# Mutating a nanobody against a Chitinolyticbacter BspC domain protein

The target is a BspC domain-containing protein from Chitinolyticbacter.

Target sequence: MNRLLLPLLLAAPLLASAAEAPQAVSADVIRCYERLLERVPKRTPYSSILASESQLAAGQVERQRSAFSSRISQPVDARVIIRGTGWRERTEVPLWLKCGLNNGQIVTWEVEKRVSQNPS

Starting nanobody, numbered sequentially along the chain: QVQLVQSGGGLVQAGGSLRLSCAASVRNFILFSMGWYRQAPGKQRELVADIFSSGSTNYADSGKGRFTISRDNAKNTVYLQMNRLKPEDTAVYYCHARFLVRPGERAWGQGTQVTVSS

The two are predicted to dock like this:
């Protein structure tokens, strides 16, 4: 009489909530995005653009001398490429957000519809 | 949530200098444009200076040539150096942040009093 079953205390592992580390974003990517936030609504049919933090973190800086794009022959020593979107006539459009650099300075820029894996 | 904590300010004689500081509790400070606004009694809050992540700056005419905005991205901090202070610079000064990936999202510091006596 009196079965005292001691409950086995299973220690659950403490899941430490790791604080999410800041995503590293290139200064050139940020500089390009800030320029395009200002210029695109003034110079293009897109009323706004947007890139997420992960899209900015995945932004590419191609460091080689080339013509900026198939449409803009400006020579550049680096090219910034960002995946983003733009708004045009109530439609969200996938865009390549692009800046051309010479000596760390933005000398040209373009937005291009994303219709392939790579910008032109 | 962005939290902005200000320091500096106080009472100073005309012609004097003050430096305001604002520390941001954010994950990625480079994603924020920073600035300073001020509000004198009975007036609307007005821009004093902005500094973008690129390092570009913009100054209101009232402080141009006397005020310098700067940022230290390693410390998540923005500064306003105010030189040759005038009684008309007397106001509550507010740190301000804009989140670049959510345009329209803004944050404000608690405000600090700057009083310039003649």
């Amino acid at each position: 009489m009196n079965r005292l079953l001691l409950p086995l205390l299973l220690a659950a592992p403490l899941l430490a909530s790791a604080a999410e580390a800041p995503q590293a974003v290139s200064a050139d990517v940020i500089r390009c995005y800030e320029r395009l936030l200002e210029r695109v609504p003034k110079r293009t049919p897109y009323s706004s653009i947007l890139a997420s933090e992960s899209q900015l973190a995945a932004g590419q800086v191609e460091r080689q001398r080339s013509a900026f794009s198939s449409r803009i022959s400006q020579p550049v020593d680096a090219r910034v490429i960002i995946r983003g979107t733009g708004w045009r006539e109530r439609t969200e459009v996938p865009l390549w957000l692009k800046c051309g650099l010479n000596n760390g300075q933005i000398v040209t820029w373009e937005v291009e519809k994303r219709v392939s894996q790579n910008p032109s | 949530q962005v939290q902005l904590v200000q320091s500096g300010g106080g009472l100073v004689q005309a012609g004097g200098s003050l430096r305001l500081s604002c520390a941001a509790s954010v994950r990625n400070f480079i994603l924020f444009s920073m600035g300073w606004y001020r509000q004198a009694p009975g007036k609307q809050r007005e821009l004093v200076a902005d500094i973008f992540s690129s390092g570009s700056t913009n100054y209101a005419d009232s402080g141009k040539g006397r005020f310098t905005i700067s940022r230290d991205n390693a410390k998540n901090t923005v500064y306003l150096q105010m030189n040759r202070l005038k009684p008309e610079d007397t106001a509550v000064y507010y740190c301000h942040a804009r989140f670049l990936v959510r345009p329209g999202e803004r944050a404000w510091g608690q405000g600090t009093q700057v009083t310039v006596s003649s």

All structures and effects on binding here are a prediction model's estimates, presumably sensible but not measured.

1. The mutation N28->T, in the binder's CDR1, lowers predicted affinity. In the starting template, N28 rests against target P22 and hydrogen-bonds to target E53 and the backbone of Q23. The mutant has no reliably modelled position, so the cause must be inferred: threonine probably lacks the reach and the amide group needed to bridge these partners.

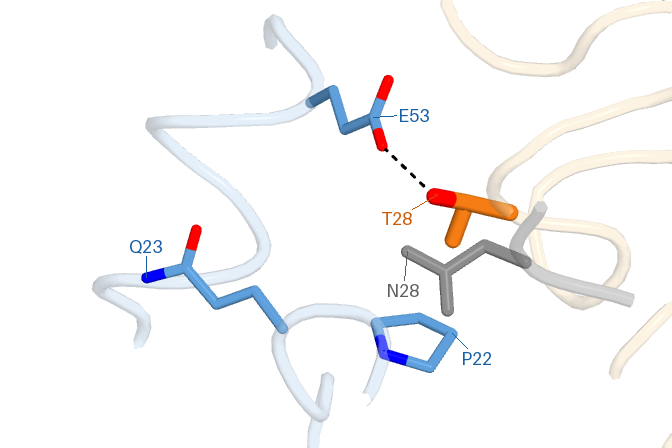
N28->T beside target P22, Q23 and E53, with the old side chain gray, the new one orange and target residues blue. The close-ups each come from a single predicted structure, whose polar contacts are dashed; the text counts only contacts that most of the models share.

2. Combining N28->S and L31->V in CDR1 with S56->H in CDR2 also gives lower predicted affinity. In the template, binder L31 lies against target E53, while S56 has no stable partner. Shortening residues 28 and 31 may loosen the hold around target E53, but the mutant's placement is uncertain and the mutations cannot be judged separately.

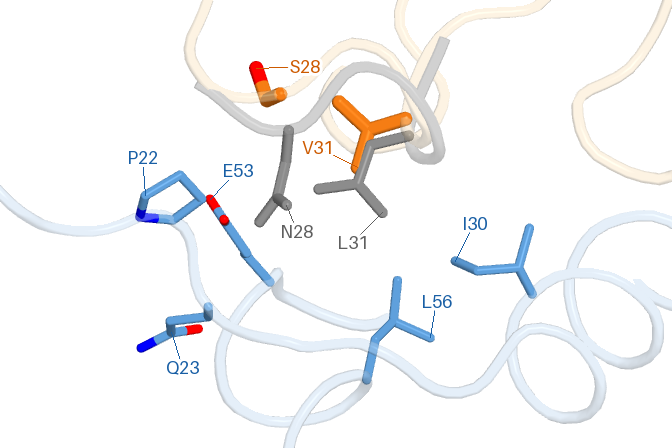
N28->S and L31->V, overlaid on the template's pose, with target P22, Q23, I30, E53 and L56.

3. With L31->V and the CDR3 mutations L100->N and V101->I, predicted affinity is much lower. Binder L100 originally leans on target E34, and V101 only grazes the stretch around target S52. No dependable complex emerges for the mutant. Trading a nonpolar leucine for a polar amide is one plausible cost, though the other mutations may contribute.

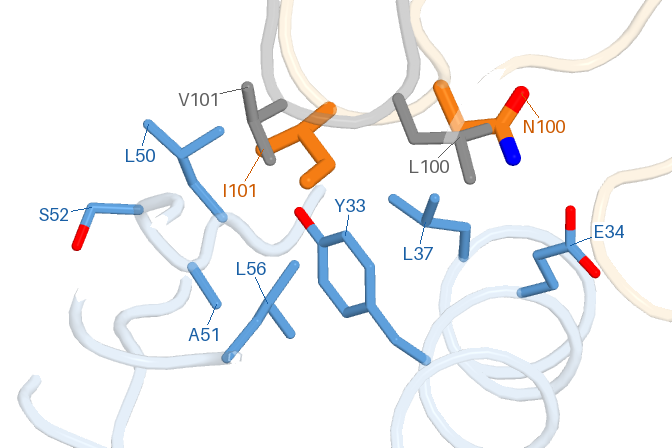
V101->I and L100->N, overlaid on the template's pose, with target Y33, E34, L37, L50, S52 and L56.

4. Predicted affinity falls with F52->H in CDR2. The binder's phenylalanine only brushes target E34, and the mutant cannot be placed with confidence, so contacts explain little. The smaller, more polar histidine may be a poorer cover for this part of the target helix.

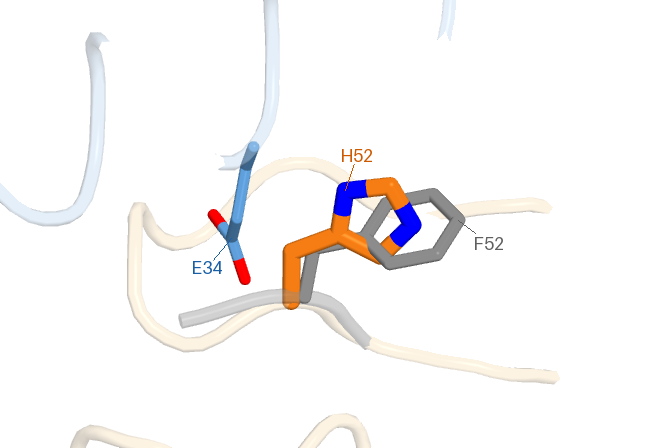
F52->H, overlaid on the template's pose, with target E34.

5. A mutant carrying N28->D, S54->A and F99->G, one in each CDR, has lower predicted affinity. In the template, binder S54 touches target R31 and hydrogen-bonds through its backbone to E34, whereas F99 makes no lasting contact. The new contacts are unresolved. Aspartate could repel target E53, which N28 bonds to, and glycine could loosen CDR3, but neither effect is isolated.

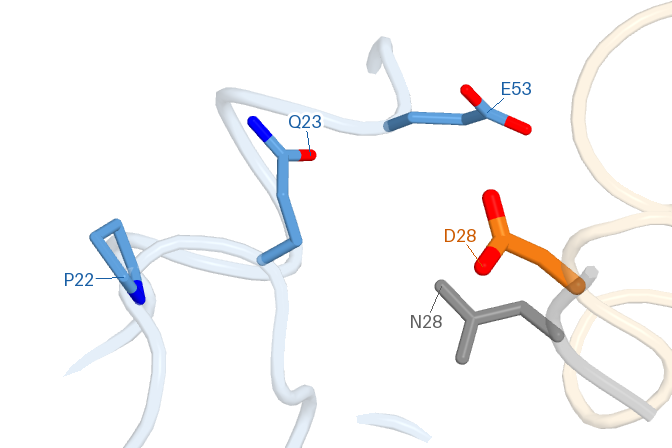
N28->D with target P22, Q23 and E53.

6. On its own, L100->F lowers predicted affinity. The binder's leucine sits against target E34, and no trustworthy arrangement is found with phenylalanine. Both side chains are hydrophobic, which suggests that size and shape matter at this CDR3 position.

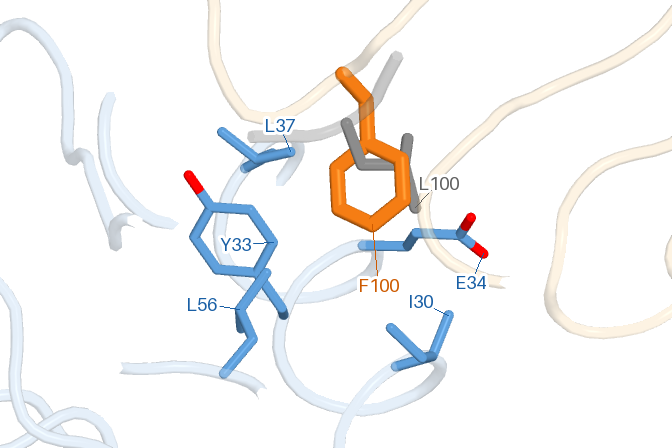
L100->F with target I30, Y33, E34, L37 and L56.

7. The CDR2 mutation S53->Y gives much higher predicted affinity. Serine hydrogen-bonds to target E34 through its side chain and backbone. Tyrosine keeps the backbone bond and exchanges the other for packing against target A27 and I30, and covering this nonpolar patch of helix probably accounts for the gain. Elsewhere, binder F52 settles against target E34, L100 shifts from target E34 to L37, and N28 loses its bond to the target's Q23 backbone. This mutant becomes the template.

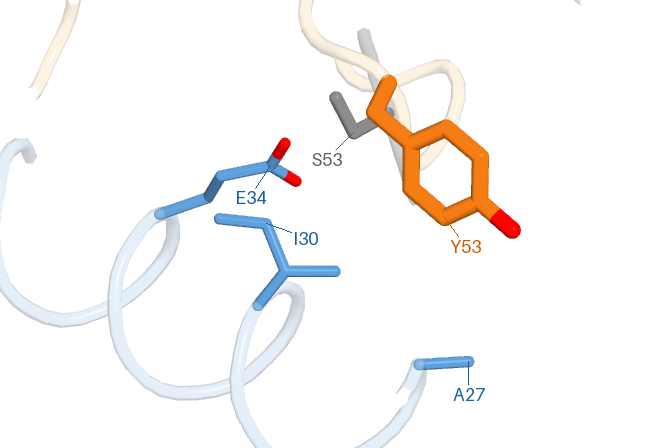
S53->Y with target A27, I30 and E34.

8. With Y53->L, predicted affinity is much lower than the new template's. The binder's tyrosine covers target A27 and I30, whereas the leucine mutant finds no well-defined position. Hydrophobic character alone seems insufficient, perhaps because leucine lacks the ring's reach and flat face.

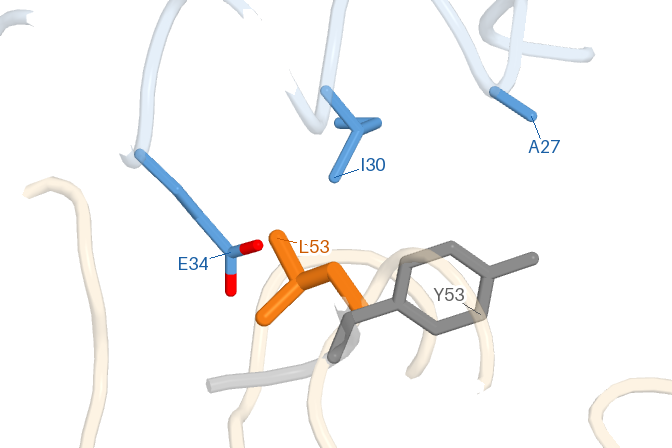
Y53->L with target A27, I30 and E34.

9. The mutation Y53->I likewise lowers predicted affinity sharply. Isoleucine is shorter than tyrosine and branches next to the backbone, so it may fail to span target A27 and I30, although its contacts are undetermined. Serine, leucine and isoleucine all trail tyrosine, consistent with a preference for a large aromatic side chain.

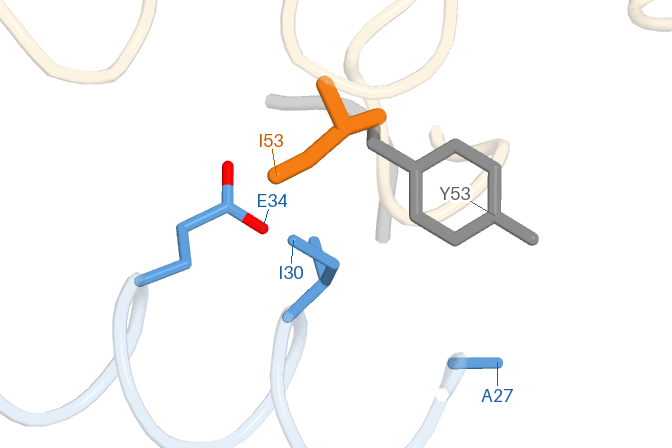
Y53->I with target A27, I30 and E34.

10. At the neighbouring binder position, S54->L makes predicted affinity much lower. In the template, serine lies against target R31 and hydrogen-bonds to E34 through its hydroxyl as well as its backbone. The mutant's binding mode is unclear, but leucine has no hydroxyl and may also crowd the helix.

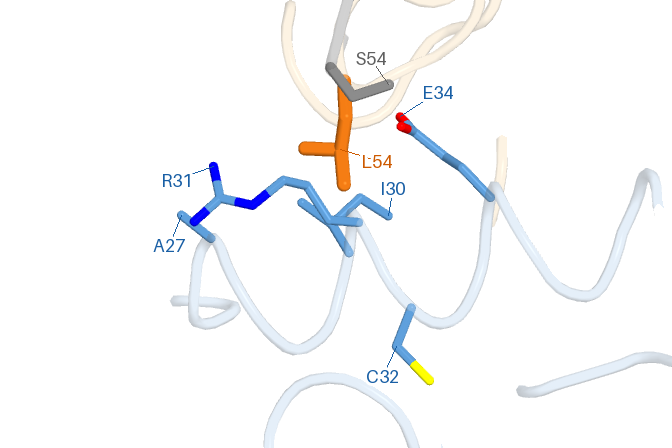
S54->L, overlaid on the template's pose, with target A27, I30, R31, C32 and E34.

11. Predicted affinity is lower for L100->I. Either binder residue hydrogen-bonds through its backbone to target Y33, but leucine packs against target L37 while isoleucine lies against Y33 instead. Moving the branch point appears to sacrifice the more useful contact.

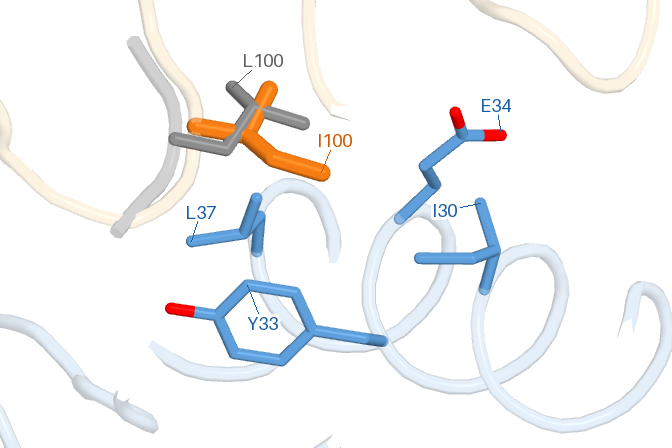
L100->I with target I30, Y33, E34 and L37.

12. In CDR3, F99->L raises predicted affinity. The binder's phenylalanine only skims target E53, and leucine has no persistent partner, so direct contacts do not explain the gain. An effect on the shape of the loop is possible. The template now carries Y53 and L99.

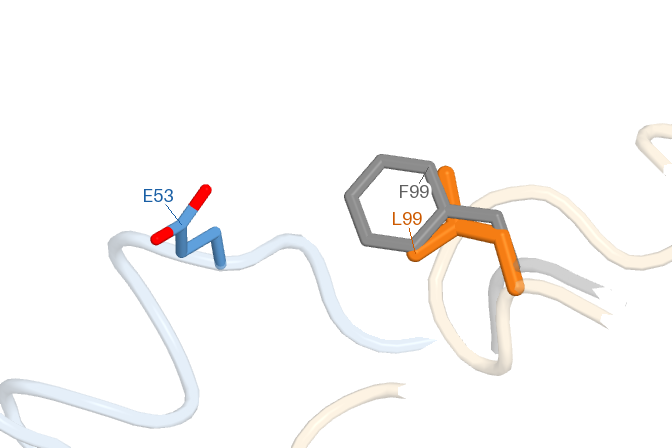
F99->L with target E53.

13. The single mutation S54->A leaves predicted affinity much lower. Alanine still touches target R31, but the side-chain and backbone hydrogen bonds to target E34 disappear. Because alanine adds no bulk, the missing hydroxyl is the simplest explanation that covers both this mutant and S54->L.

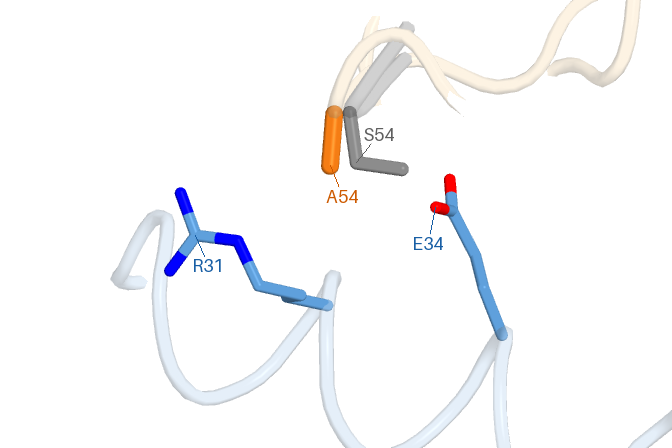
S54->A with target R31 and E34.

14. Together, L31->W, S54->N and V101->N greatly lower predicted affinity. The template's residues meet target E53, the R31 and E34 pair, and S52, respectively, while the mutant yields no convincing complex. Losing binder S54 could be enough, given its other replacements, though the bulky tryptophan or the change in CDR3 may add to the cost.

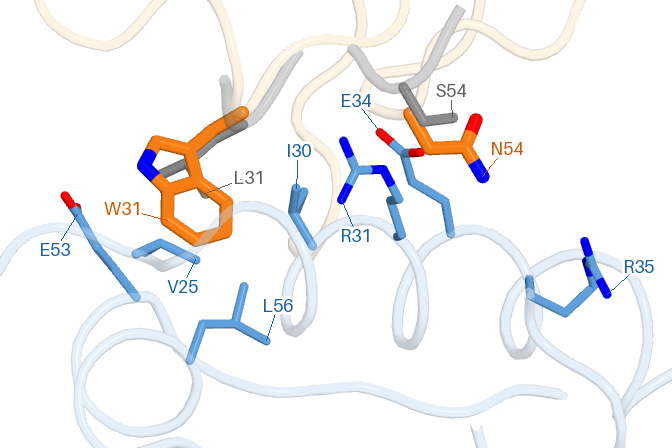
L31->W and S54->N, overlaid on the template's pose, with target V25, I30, R31, E34, E53 and L56.

15. The binder mutation I30->R, in CDR1, sends predicted affinity much lower. Isoleucine nestles against V25 and I30 of the target, and the model cannot settle where the arginine mutant sits. A long, charged side chain is presumably a poor match for this nonpolar surface.

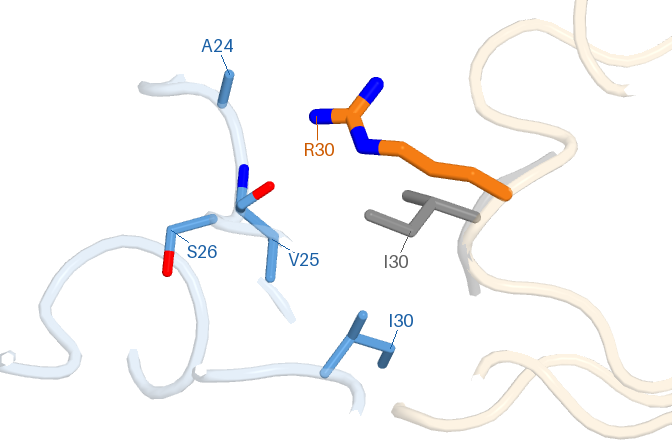
Binder I30->R, overlaid on the template's pose, with target A24, V25, S26 and I30.

16. Predicted affinity is about unchanged by F52->L. Phenylalanine contacts target E34 and E38, whereas leucine keeps only E34, and binder I30 loses touch with target I30. Set beside the histidine mutant on an earlier template, this suggests that nonpolar bulk matters more here than a ring as such. The template keeps F52.

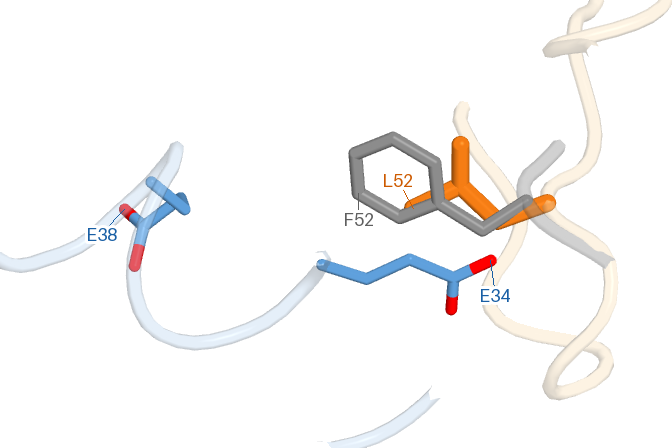
F52->L with target E34 and E38.

17. The combination of F52->Y, L99->D and V101->T gives higher predicted affinity. Binder Y52 retains the packing against target E34 and E38 and adds a hydrogen bond to E38. T101 touches target S52 as valine does, and residue 99 still lacks a regular partner. In CDR1, R27 gains a hydrogen bond to the target's A21 backbone, while N28 regains contact with target P22 and its bond to the Q23 backbone. The tyrosine hydroxyl is a plausible contributor, but no single mutation can be credited. All three enter the template.

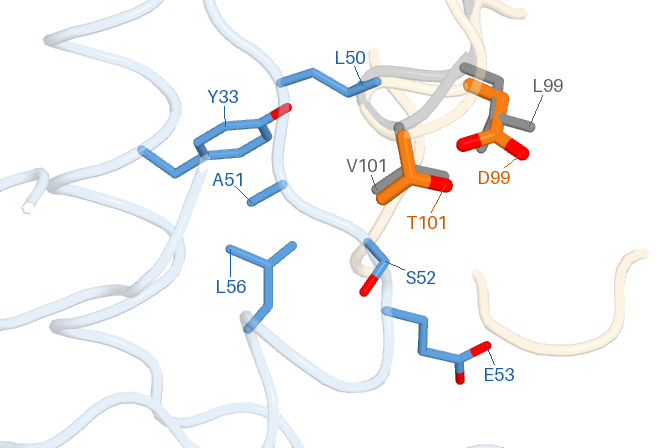
V101->T and L99->D with target Y33, L50, A51, S52, E53 and L56.

18. With binder mutations I30->A, S54->G and T101->I, predicted affinity is much lower. The mutant's orientation is too uncertain to assign contacts. Alanine trims the side chain that meets target V25 and I30, glycine removes the hydroxyl that bonds to target E34, and isoleucine replaces the threonine beside target S52. The first two affect positions already seen to be sensitive, though their shares of the loss are unknown.

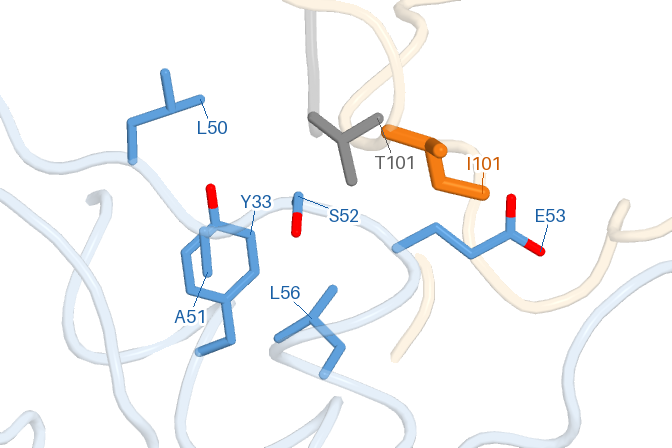
T101->I, overlaid on the template's pose, with target Y33, L50, A51, S52, E53 and L56.

The best design overall is mutant 17, which differs from the start by F52->Y, S53->Y, F99->D and V101->T. Its predicted affinity is much higher than the starting nanobody's, and its interface is modelled with confidence.

Final sequence: QVQLVQSGGGLVQAGGSLRLSCAASVRNFILFSMGWYRQAPGKQRELVADIYYSGSTNYADSGKGRFTISRDNAKNTVYLQMNRLKPEDTAVYYCHARDLTRPGERAWGQGTQVTVSS

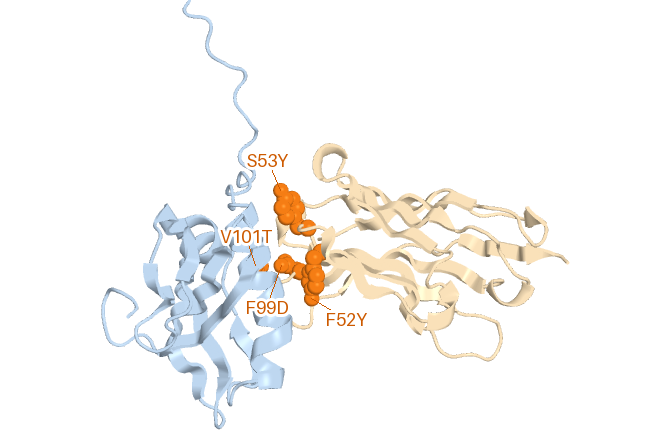
The final complex, with the target pale blue, the binder pale orange and side chains that differ from the start as orange spheres.

The predictions favor a binder whose CDR2 fits closely along the target helix from A27 to E38. Binder position 53 does best with tyrosine, which covers target A27 and I30 while its backbone bonds to E34. Position 54 calls for serine, small and able to offer a hydroxyl to the same glutamate. Position 52 accepts phenylalanine or leucine, and tyrosine, tried only in combination, adds a bond to target E38.

Around this core, the predictions favor keeping binder I30 against target V25 and I30, and L100 against target L37 with its backbone bonded to Y33. The amide of binder N28 links the target's Q23 backbone to E53. That glutamate also meets binder L31 and forms a salt bridge with R27, though neither residue is varied alone. In CDR3, T101 and P103 touch target S52 and L50, while position 99 makes no consistent contact and does not appear to need an aromatic ring.

The mutations to avoid, judged by predicted affinity, are those that put an aliphatic side chain at binder position 53, remove the serine at 54, or place arginine at 30. Threonine at 28, histidine at 52, and phenylalanine or isoleucine at 100 carry smaller but clear predicted costs.